# Shaping a minibinder against a PadR regulator

The starting design is a helical minibinder of 82 residues that rests its second and third helices against the target, a transcription regulator from Thermofilaceae containing a PadR N-terminal domain.

Target sequence: METRALTRLKRKTRVEILWLYISSILSEGNSYAYDISRKINERYGFNPGRVLPYVVLGKMESEGLVRSYYAERRKYYALTDKGRQTYCLALEMLRELLQKLPETPCRESASDPKPA

Starting design: SKEERRKVKKLFKKLLKDVKEAFRRARRLFRKGKISEEEFEMIYEFIKYLRKSLKRNYKEGSSLEIFENYADFIKKLLKLLQ

This is the structural model for those sequences.
């Protein structure tokens, strides 16, 4: 049975940072909202829903992180240079956070002498 | 031009009506359990942002093209909120 704290963490690291997963998908090629949603489910193991990816893409475009264009009656999105840079900075921030969180409780450690 | 401003006014009024419909559809999807509380909160806050952005652009005298872009976005949003 999952703790409530872990449930909250999952919530905060899935749809709340959906733009990060969208950026990951778009870094590999331009795509449209339905395809992005499908790939997020396949690769990251959660279903962002039908509406939210389109909403977040609109928000990302208003912030200059993506740009859109029509092809074959579909609205495609591409990362901008700002979007790529923002994604890379975000990954660094997350990496630094993880580095600051000690893993000592999660594994057996070598014995440390106790101060006298 | 006067003609462009008349078209913008008409489109702006329509888009505000469409925004009201988007709120209604989002609430319905949430009440029916079709979207989670987290999804609903994010969608609802975005629709509020969209309404505010529309009103700001209208007050600032933005071009017809700006409102046509809103119309395209909102049309697809409404279809997704069916």
């Amino acid at each position: 049975m999952e703790t409530r704290a872990l449930t909250r963490l999952k919530r905060k690291t899935r749809v709340e940072i959906l733009w990060l997963y969208i950026s990951s998908i778009l870094s590999e090629g331009n795509s449209y909202a339905y395809d992005i949603s499908r790939k997020i489910n396949e690769r990251y193991g959660f279903n962002p829903g039908r509406v939210l990816p389109y909403v977040v893409l609109g928000k990302m475009e208003s912030e200059g992180l993506v740009r859109s264009y029509y092809a074959e009656r579909r609205k495609y999105y591409a990362l901008t240079d700002k979007g790529r840079q923002t994604y890379c900075l975000a990954l660094e921030m997350l990496r630094e956070l993880l580095q600051k969180l000690p893993e000592t409780p999660c594994r057996e450690s070598a014995s440390d002498p106790k101060p006298a | 031009s006067k003609e462009e401003r008349r078209k913008v006014k008409k489109l702006f009024k329509k888009l505000l009506k469409d925004v009201k419909e988007a709120f209604r559809r989002a609430r319905r999807l949430f009440r029916k359990g079709k979207i989670s509380e987290e999804e609903f909160e994010m969608i609802y806050e975005f629709i509020k942002y969209l309404r505010k952005s529309l009103k700001r652009n209208y007050k600032e005298g933005s071009s017809l093209e700006i409102f046509e872009n809103y119309a395209d976005f909102i049309k697809k949003l409404l279809k997704l909120l069916q």

Binder helix 2 lays Met42, Ile43 and Phe46 across target Val15, Val51, Leu52, Val55 and Lys59. Helix 3 surrounds target Tyr54 with Phe73, Lys76 and Leu80, and makes polar contacts with target Tyr70 and Lys75. All structures here, and all verdicts on binding, are computed rather than measured. Each round starts from the best design so far, and substitutions always refer to the binder.

## 1. p.Asp72Glu and p.Leu80Ile

On helix 3, Asp72 hydrogen-bonds to target Tyr70 and forms a salt bridge with target Lys75, while Leu80 lies against target Arg50 and Tyr54. Given these substitutions, the binder is predicted to bind worse, so neither is kept.

Glu72 still reaches target Tyr70 but loses the salt bridge, and Ile80 shifts its packing from target Arg50 to Val51. Either change could be responsible.

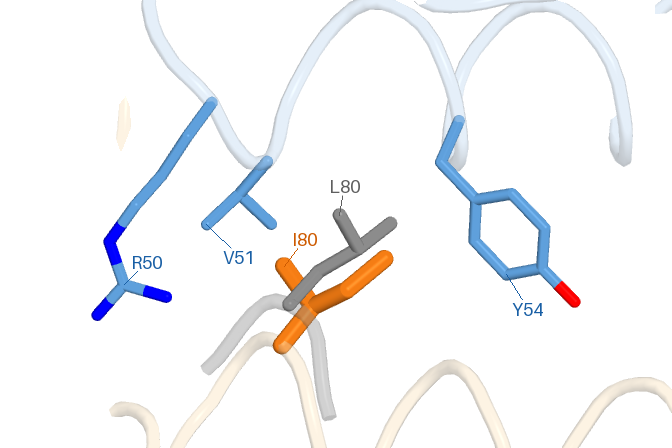
Substitution p.Leu80Ile, with the old side chain gray, the new one orange, and target Arg50, Val51 and Tyr54 blue. Only one of the repeated predictions is pictured each time, with dashes for its possible hydrogen bonds; the text follows the consensus of the predictions, so the two can differ.

## 2. p.Lys76Leu and p.Leu77Phe

Binder Lys76 touches target Tyr54 and hydrogen-bonds to target Tyr70, while its neighbor Leu77 grazes target Val51, Tyr54 and Val55. The variant's predicted binding falls far below that of the starting design.

No reliable pose emerges. Losing the hydrogen bond or crowding the interface with a ring may be the cause.

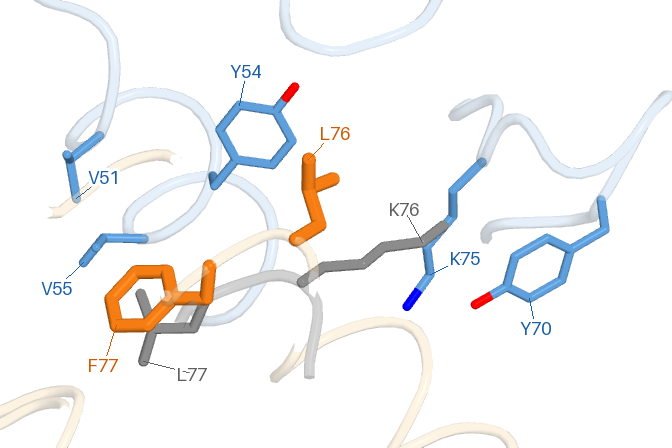
Substitutions p.Lys76Leu and p.Leu77Phe near target Val51, Tyr54, Val55 and Tyr70.

## 3. p.Arg6Lys and p.Ile43Leu

Arg6, on helix 1, has no stable target contact, whereas Ile43, on helix 2, sits against target Val51 and Leu52. Edited this way, the binder is expected to bind much less strongly.

Leu43 retains only target Val51, and helix 3 loses polar bonds from Asp72 and Lys76. Side-chain shape at position 43 may influence how the whole binder sits, though its effect is not isolated.

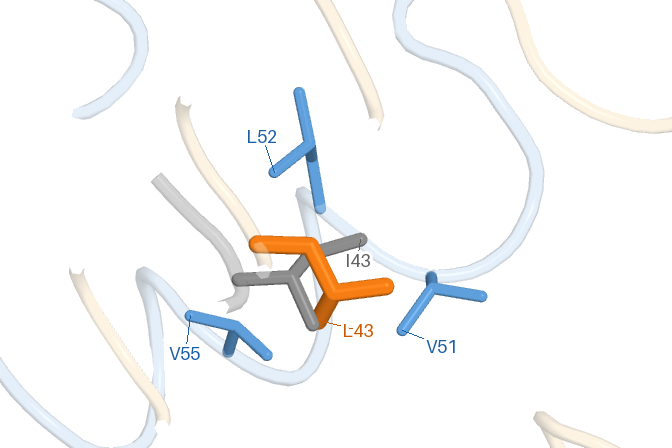
Substitution p.Ile43Leu beside target Val51, Leu52 and Val55.

## 4. p.Ile43Phe and p.Tyr49Asn

Along helix 2, Ile43 covers target Val51 and Leu52, and Tyr49 brushes target Ser62. With both replaced, the binder is predicted to bind far worse, and the starting design stands.

The binder docks differently, leaving Phe43 without a steady partner and Asn49 just reaching target Arg50 and Val51. Perhaps a ring cannot fit where isoleucine does.

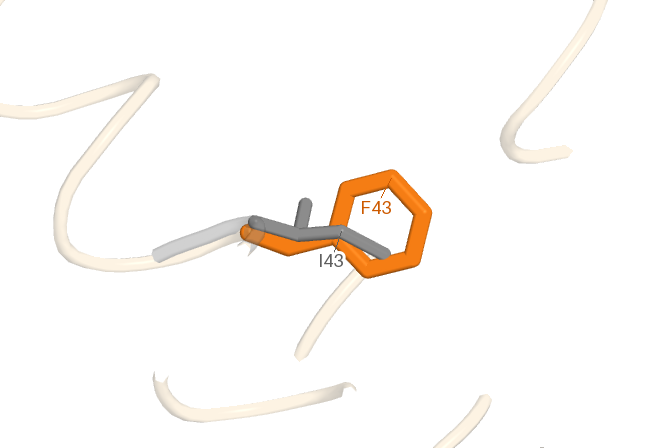
Substitution p.Ile43Phe, with the two binders superimposed.

## 5. p.Glu45Asp and p.Phe73Tyr

Glu45, on helix 2, makes no lasting target contact. Phe73, on helix 3, rests on target Tyr54 and Gly58, with its backbone hydrogen-bonded to that tyrosine. In predicted binding, the variant outperforms the starting design and becomes the best design so far.

Tyr73 keeps those contacts and adds a hydrogen bond to the backbone of target Tyr54. Binder Phe46 and Tyr49 also settle against target Gly58 and Ser62, respectively. Since Asp45 remains unengaged, the new hydroxyl is the likelier contributor, although the pair is tested together.

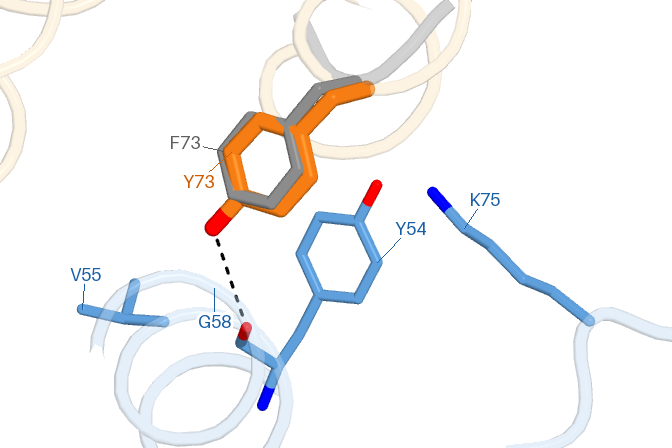
Substitution p.Phe73Tyr near target Tyr54, Val55 and Gly58.

## 6. p.Phe46Val and p.Tyr73Glu

Binder Phe46 spans target Val55, Gly58 and Lys59, and binder Tyr73 meets target Tyr54 and Gly58. With these substitutions, the binder is predicted to bind much less strongly than the best design so far.

The variant cannot be placed reliably. Removing two rings probably uncovers too much of the target helix, and burying a charged glutamate is generally costly.

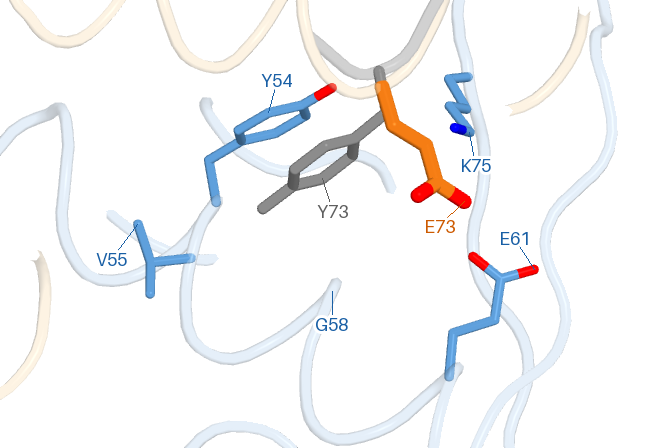
Substitution p.Tyr73Glu overlaid on the earlier pose, near target Tyr54, Gly58 and Glu61.

## 7. p.Met42Phe and p.Tyr73His

Met42, on helix 2, lies against target Val15 and Leu52, while binder Tyr73 engages target Tyr54 and Gly58. The variant's modelled binding greatly underperforms the best design so far.

Its position is uncertain, so contacts offer no explanation. Rigid phenylalanine may fit less well than flexible methionine, or histidine may lack tyrosine's reach.

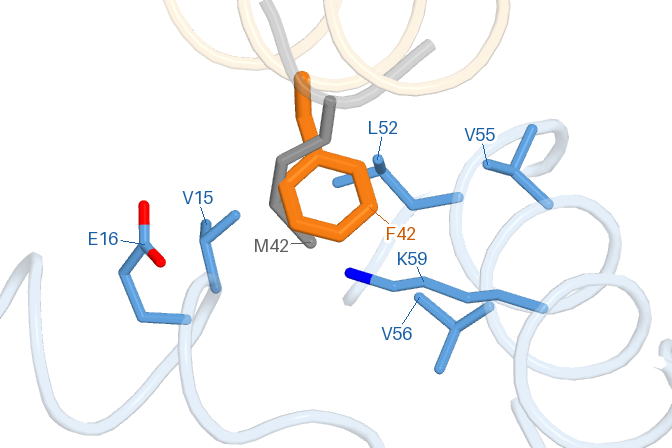
Substitution p.Met42Phe among target Val15, Leu52, Val55 and Val56.

## 8. p.Ile35Phe

Ile35 sits in the loop before helix 2, without a consistent target contact. Given phenylalanine here, the binder is predicted to bind better, and the substitution is carried forward.

Phe35 reaches target Val51, plausibly extending the hydrophobic interface. Nearby, binder Glu38 trades packing against target Val15 and Glu16 for salt bridges to target Arg11 and Lys12. The gain belongs to this one substitution, though part of it may be indirect.

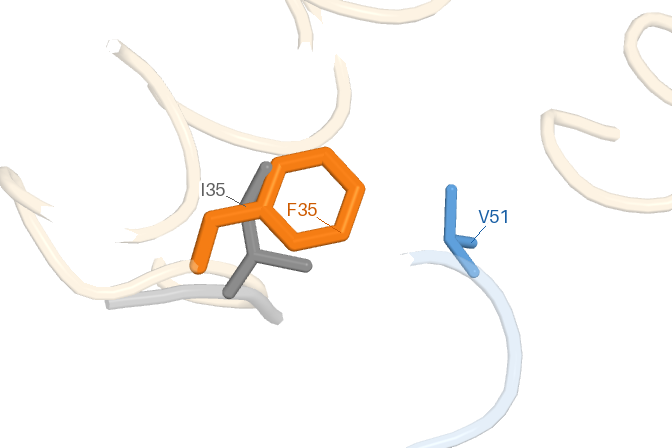
Substitution p.Ile35Phe beside target Val51.

## 9. p.Phe46Leu and p.Asp72Gly

Binder Phe46 covers target Val55, Gly58 and Lys59, and binder Asp72 bonds to target Tyr70 and Lys75. So edited, the binder is expected to bind far less strongly.

No dependable pose is found. Glycine cannot make aspartate's side-chain bonds and tends to loosen helices, which may compound the loss of the ring.

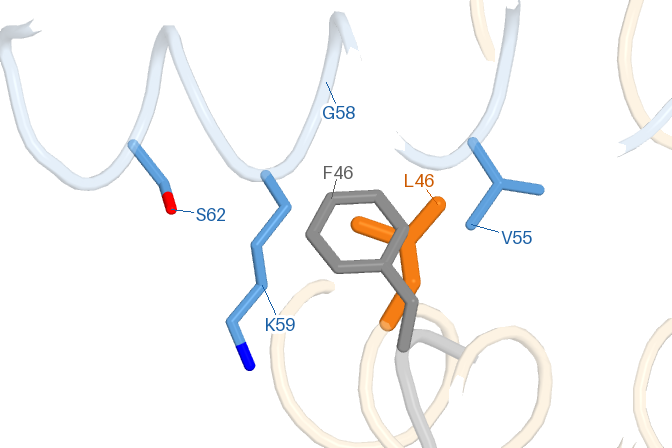
Substitution p.Phe46Leu near target Val55, Gly58 and Lys59.

## 10. p.Ile43Tyr and p.Tyr73Phe

Binder Ile43 now touches target Val51 and Val55, while binder Tyr73 hydrogen-bonds to target Tyr54. With this pair of substitutions, predicted binding is far worse.

The binder adopts another pose, in which Tyr43 has no stable contact and Phe73 meets target Tyr54 and Val55 without hydrogen bonds. As in round 4, a ring at position 43 may be too bulky.

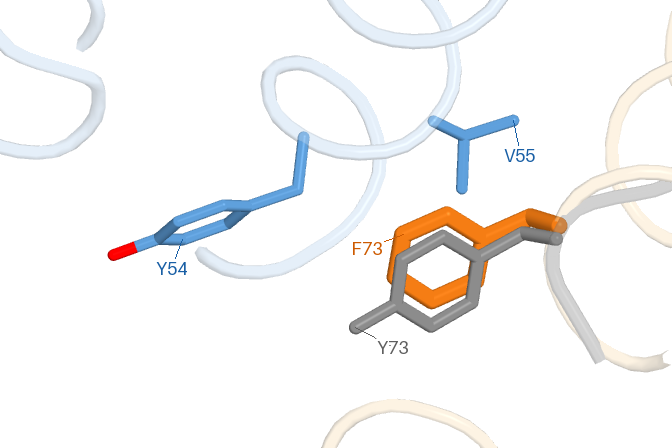
Substitution p.Tyr73Phe near target Tyr54 and Val55, with the binders superimposed.

## 11. p.Phe46Lys and p.Lys76Tyr

Binder Phe46 lies across target Val55, Gly58 and Lys59, and binder Lys76 links target Tyr54 and Tyr70. The variant's computed binding trails the best design so far by a wide margin.

The pose changes, and neither new residue holds a target contact. A charge probably suits the surface around target Val55 poorly, though Tyr76 may share the blame.

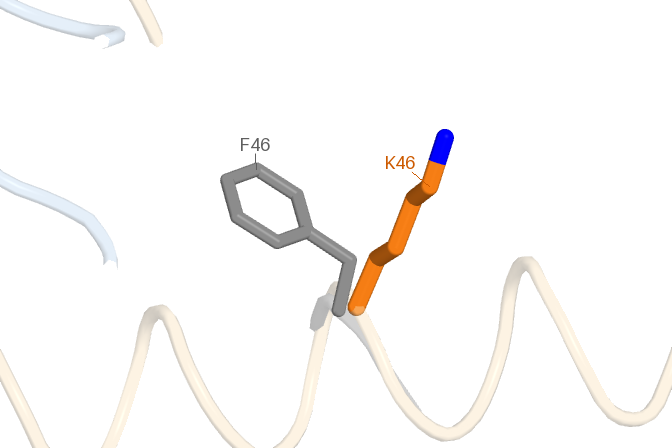
Substitution p.Phe46Lys, with the two binders superimposed.

## 12. p.Lys76Phe and p.Leu81Val

On helix 3, Lys76 contacts target Tyr54 and Tyr70, and Leu81 touches target Val51. After these substitutions, the binder is predicted to bind much more weakly.

There is no trustworthy pose to inspect. Leucine, tyrosine and phenylalanine at position 76 all accompany large losses, suggesting that lysine's slender chain and polar tip matter, but each comes with a second substitution.

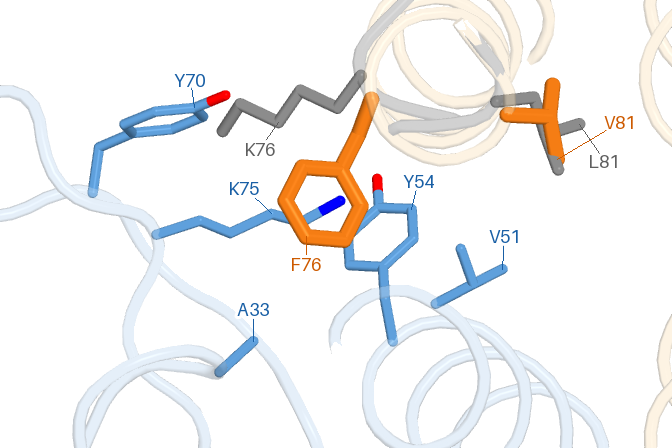
Substitutions p.Lys76Phe and p.Leu81Val overlaid on the earlier pose, near target Val51, Tyr54 and Tyr70.

## 13. p.Leu77Tyr and p.Leu80Ala

Both helix 3 leucines rest against target Tyr54, and Leu80 also meets target Arg50. Given these replacements, the binder is expected to bind far worse.

Its placement is unresolved. Enlarging one side chain while shrinking the other could leave both a clash and a gap around target Tyr54.

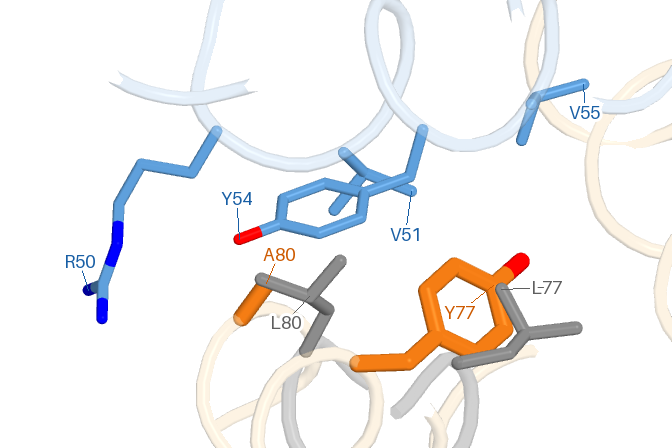
Substitutions p.Leu77Tyr and p.Leu80Ala near target Arg50, Val51 and Tyr54.

## 14. p.Leu81Met

Leu81, at the end of helix 3, contacts target Val51. The variant's predicted binding roughly parallels the best design so far, and leucine stays.

Met81 touches the same valine, so either hydrophobic chain seems adequate here.

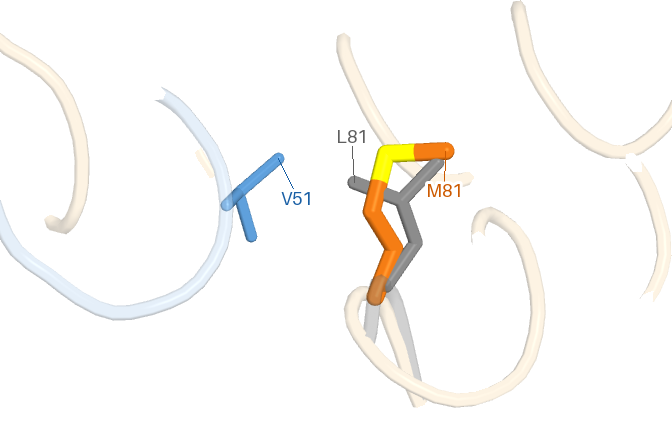
Substitution p.Leu81Met beside target Val51.

## 15. p.Glu38Val and p.Glu41Lys

On helix 2, Glu38 forms salt bridges with target Arg11 and Lys12 but lies near the like charge of target Glu16. Binder Glu41 has no steady target partner. Edited this way, the binder is expected to bind more strongly, and both substitutions are kept.

Val38 gives up the salt bridges and nestles against target Glu16, while Lys41 stays unengaged. Exposed salt bridges often contribute little, so relief of repulsion may outweigh their loss. A longer-range charge effect from Lys41 is also possible.

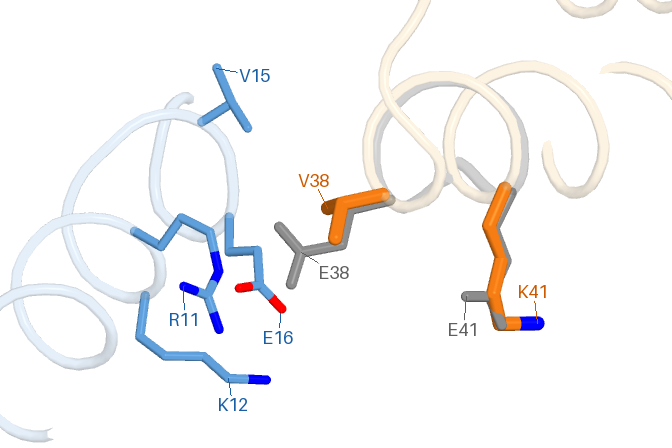
Substitutions p.Glu38Val and p.Glu41Lys with target Arg11, Lys12, Val15 and Glu16.

## 16. p.Tyr49Phe and p.Leu77Phe

Binder Tyr49 leans on target Ser62, and binder Leu77 on target Tyr54. With phenylalanine at both positions, the binder is predicted to bind far worse.

Both contacts survive, and Phe77 adds target Val55. However, binder Ile43 loses that valine and binder Asp72 loses its salt bridge. Extra bulk at position 77 may displace other contacts, consistent with rounds 2 and 13.

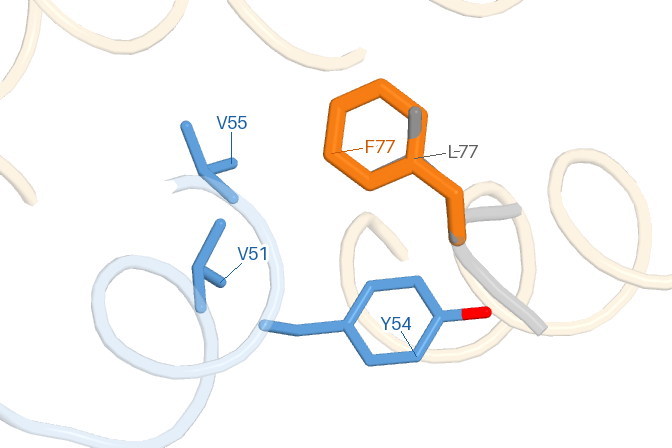
Substitution p.Leu77Phe near target Val51, Tyr54 and Val55.

## 17. p.Asp72Glu and p.Tyr73Phe

Binder Asp72 bonds to target Tyr70 and Lys75, and binder Tyr73 to the backbone of target Tyr54. The variant's modelled binding underperforms the best design so far.

Both residues keep their packing, but the salt bridge and the hydroxyl's hydrogen bond disappear. Glutamate also misses target Lys75 in round 1, suggesting that length matters as well as charge.

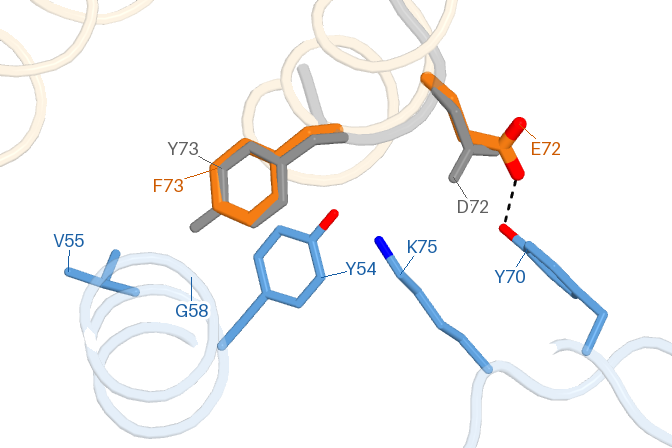
Substitutions p.Asp72Glu and p.Tyr73Phe near target Tyr54, Tyr70 and Lys75.

## 18. p.Phe46Ala

On helix 2, Phe46 spans target Val55, Gly58 and Lys59. With alanine here, the binder is predicted to bind less strongly, so phenylalanine stays.

Ala46 reaches only target Val55, and binder Tyr73 loses its bond to the target backbone. The ring apparently both covers the helix and steadies neighboring contacts. The larger losses in rounds 6, 9 and 11 may partly reflect their second substitutions.

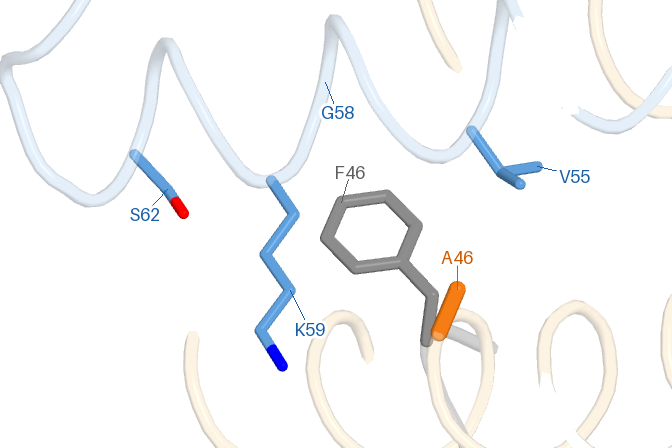
Substitution p.Phe46Ala near target Val55, Gly58, Lys59 and Ser62.

## The final design and what the target wants

The overall best design comes from round 15 and carries p.Ile35Phe, p.Glu38Val, p.Glu41Lys, p.Glu45Asp and p.Phe73Tyr. It is predicted to bind far better than the start, through a confidently modelled interface.

Final design: SKEERRKVKKLFKKLLKDVKEAFRRARRLFRKGKFSEVEFKMIYDFIKYLRKSLKRNYKEGSSLEIFENYADYIKKLLKLLQ

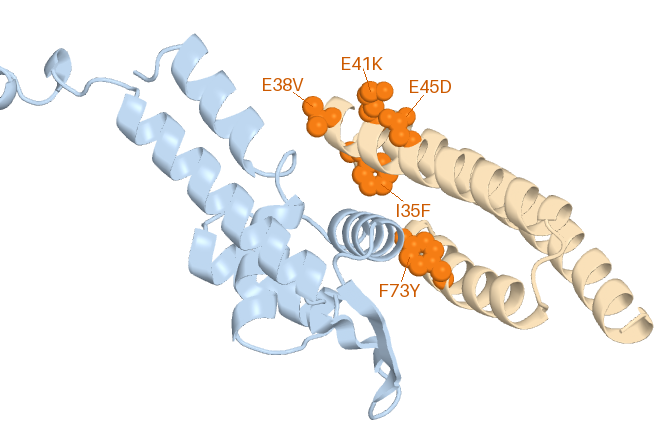
The final complex, with the target pale blue, the binder pale orange and the substituted side chains as orange spheres.

The predictions favor a hydrophobic face over the target helix from Val51 to Ser62. On the binder, this means aromatic Phe46, aliphatic Met42, Ile43, Leu77 and Leu80, and a loop Phe35 reaching target Val51. Position 81 accepts leucine or methionine. Only positions 35, 46 and 81 are tested alone, so the other preferences are less certain.

Around that face, the predictions favor well-placed polar groups: a Tyr73 hydroxyl for the backbone of target Tyr54, a short Asp72 for target Lys75, and Lys76 for target Tyr70. Near target Glu16, they lean toward a small uncharged residue at binder position 38. They disfavor rings at binder positions 42, 43, 76 and 77 and the removal of Phe46 or Tyr73, and they suggest caution even with conservative swaps at 43, 72 and 80.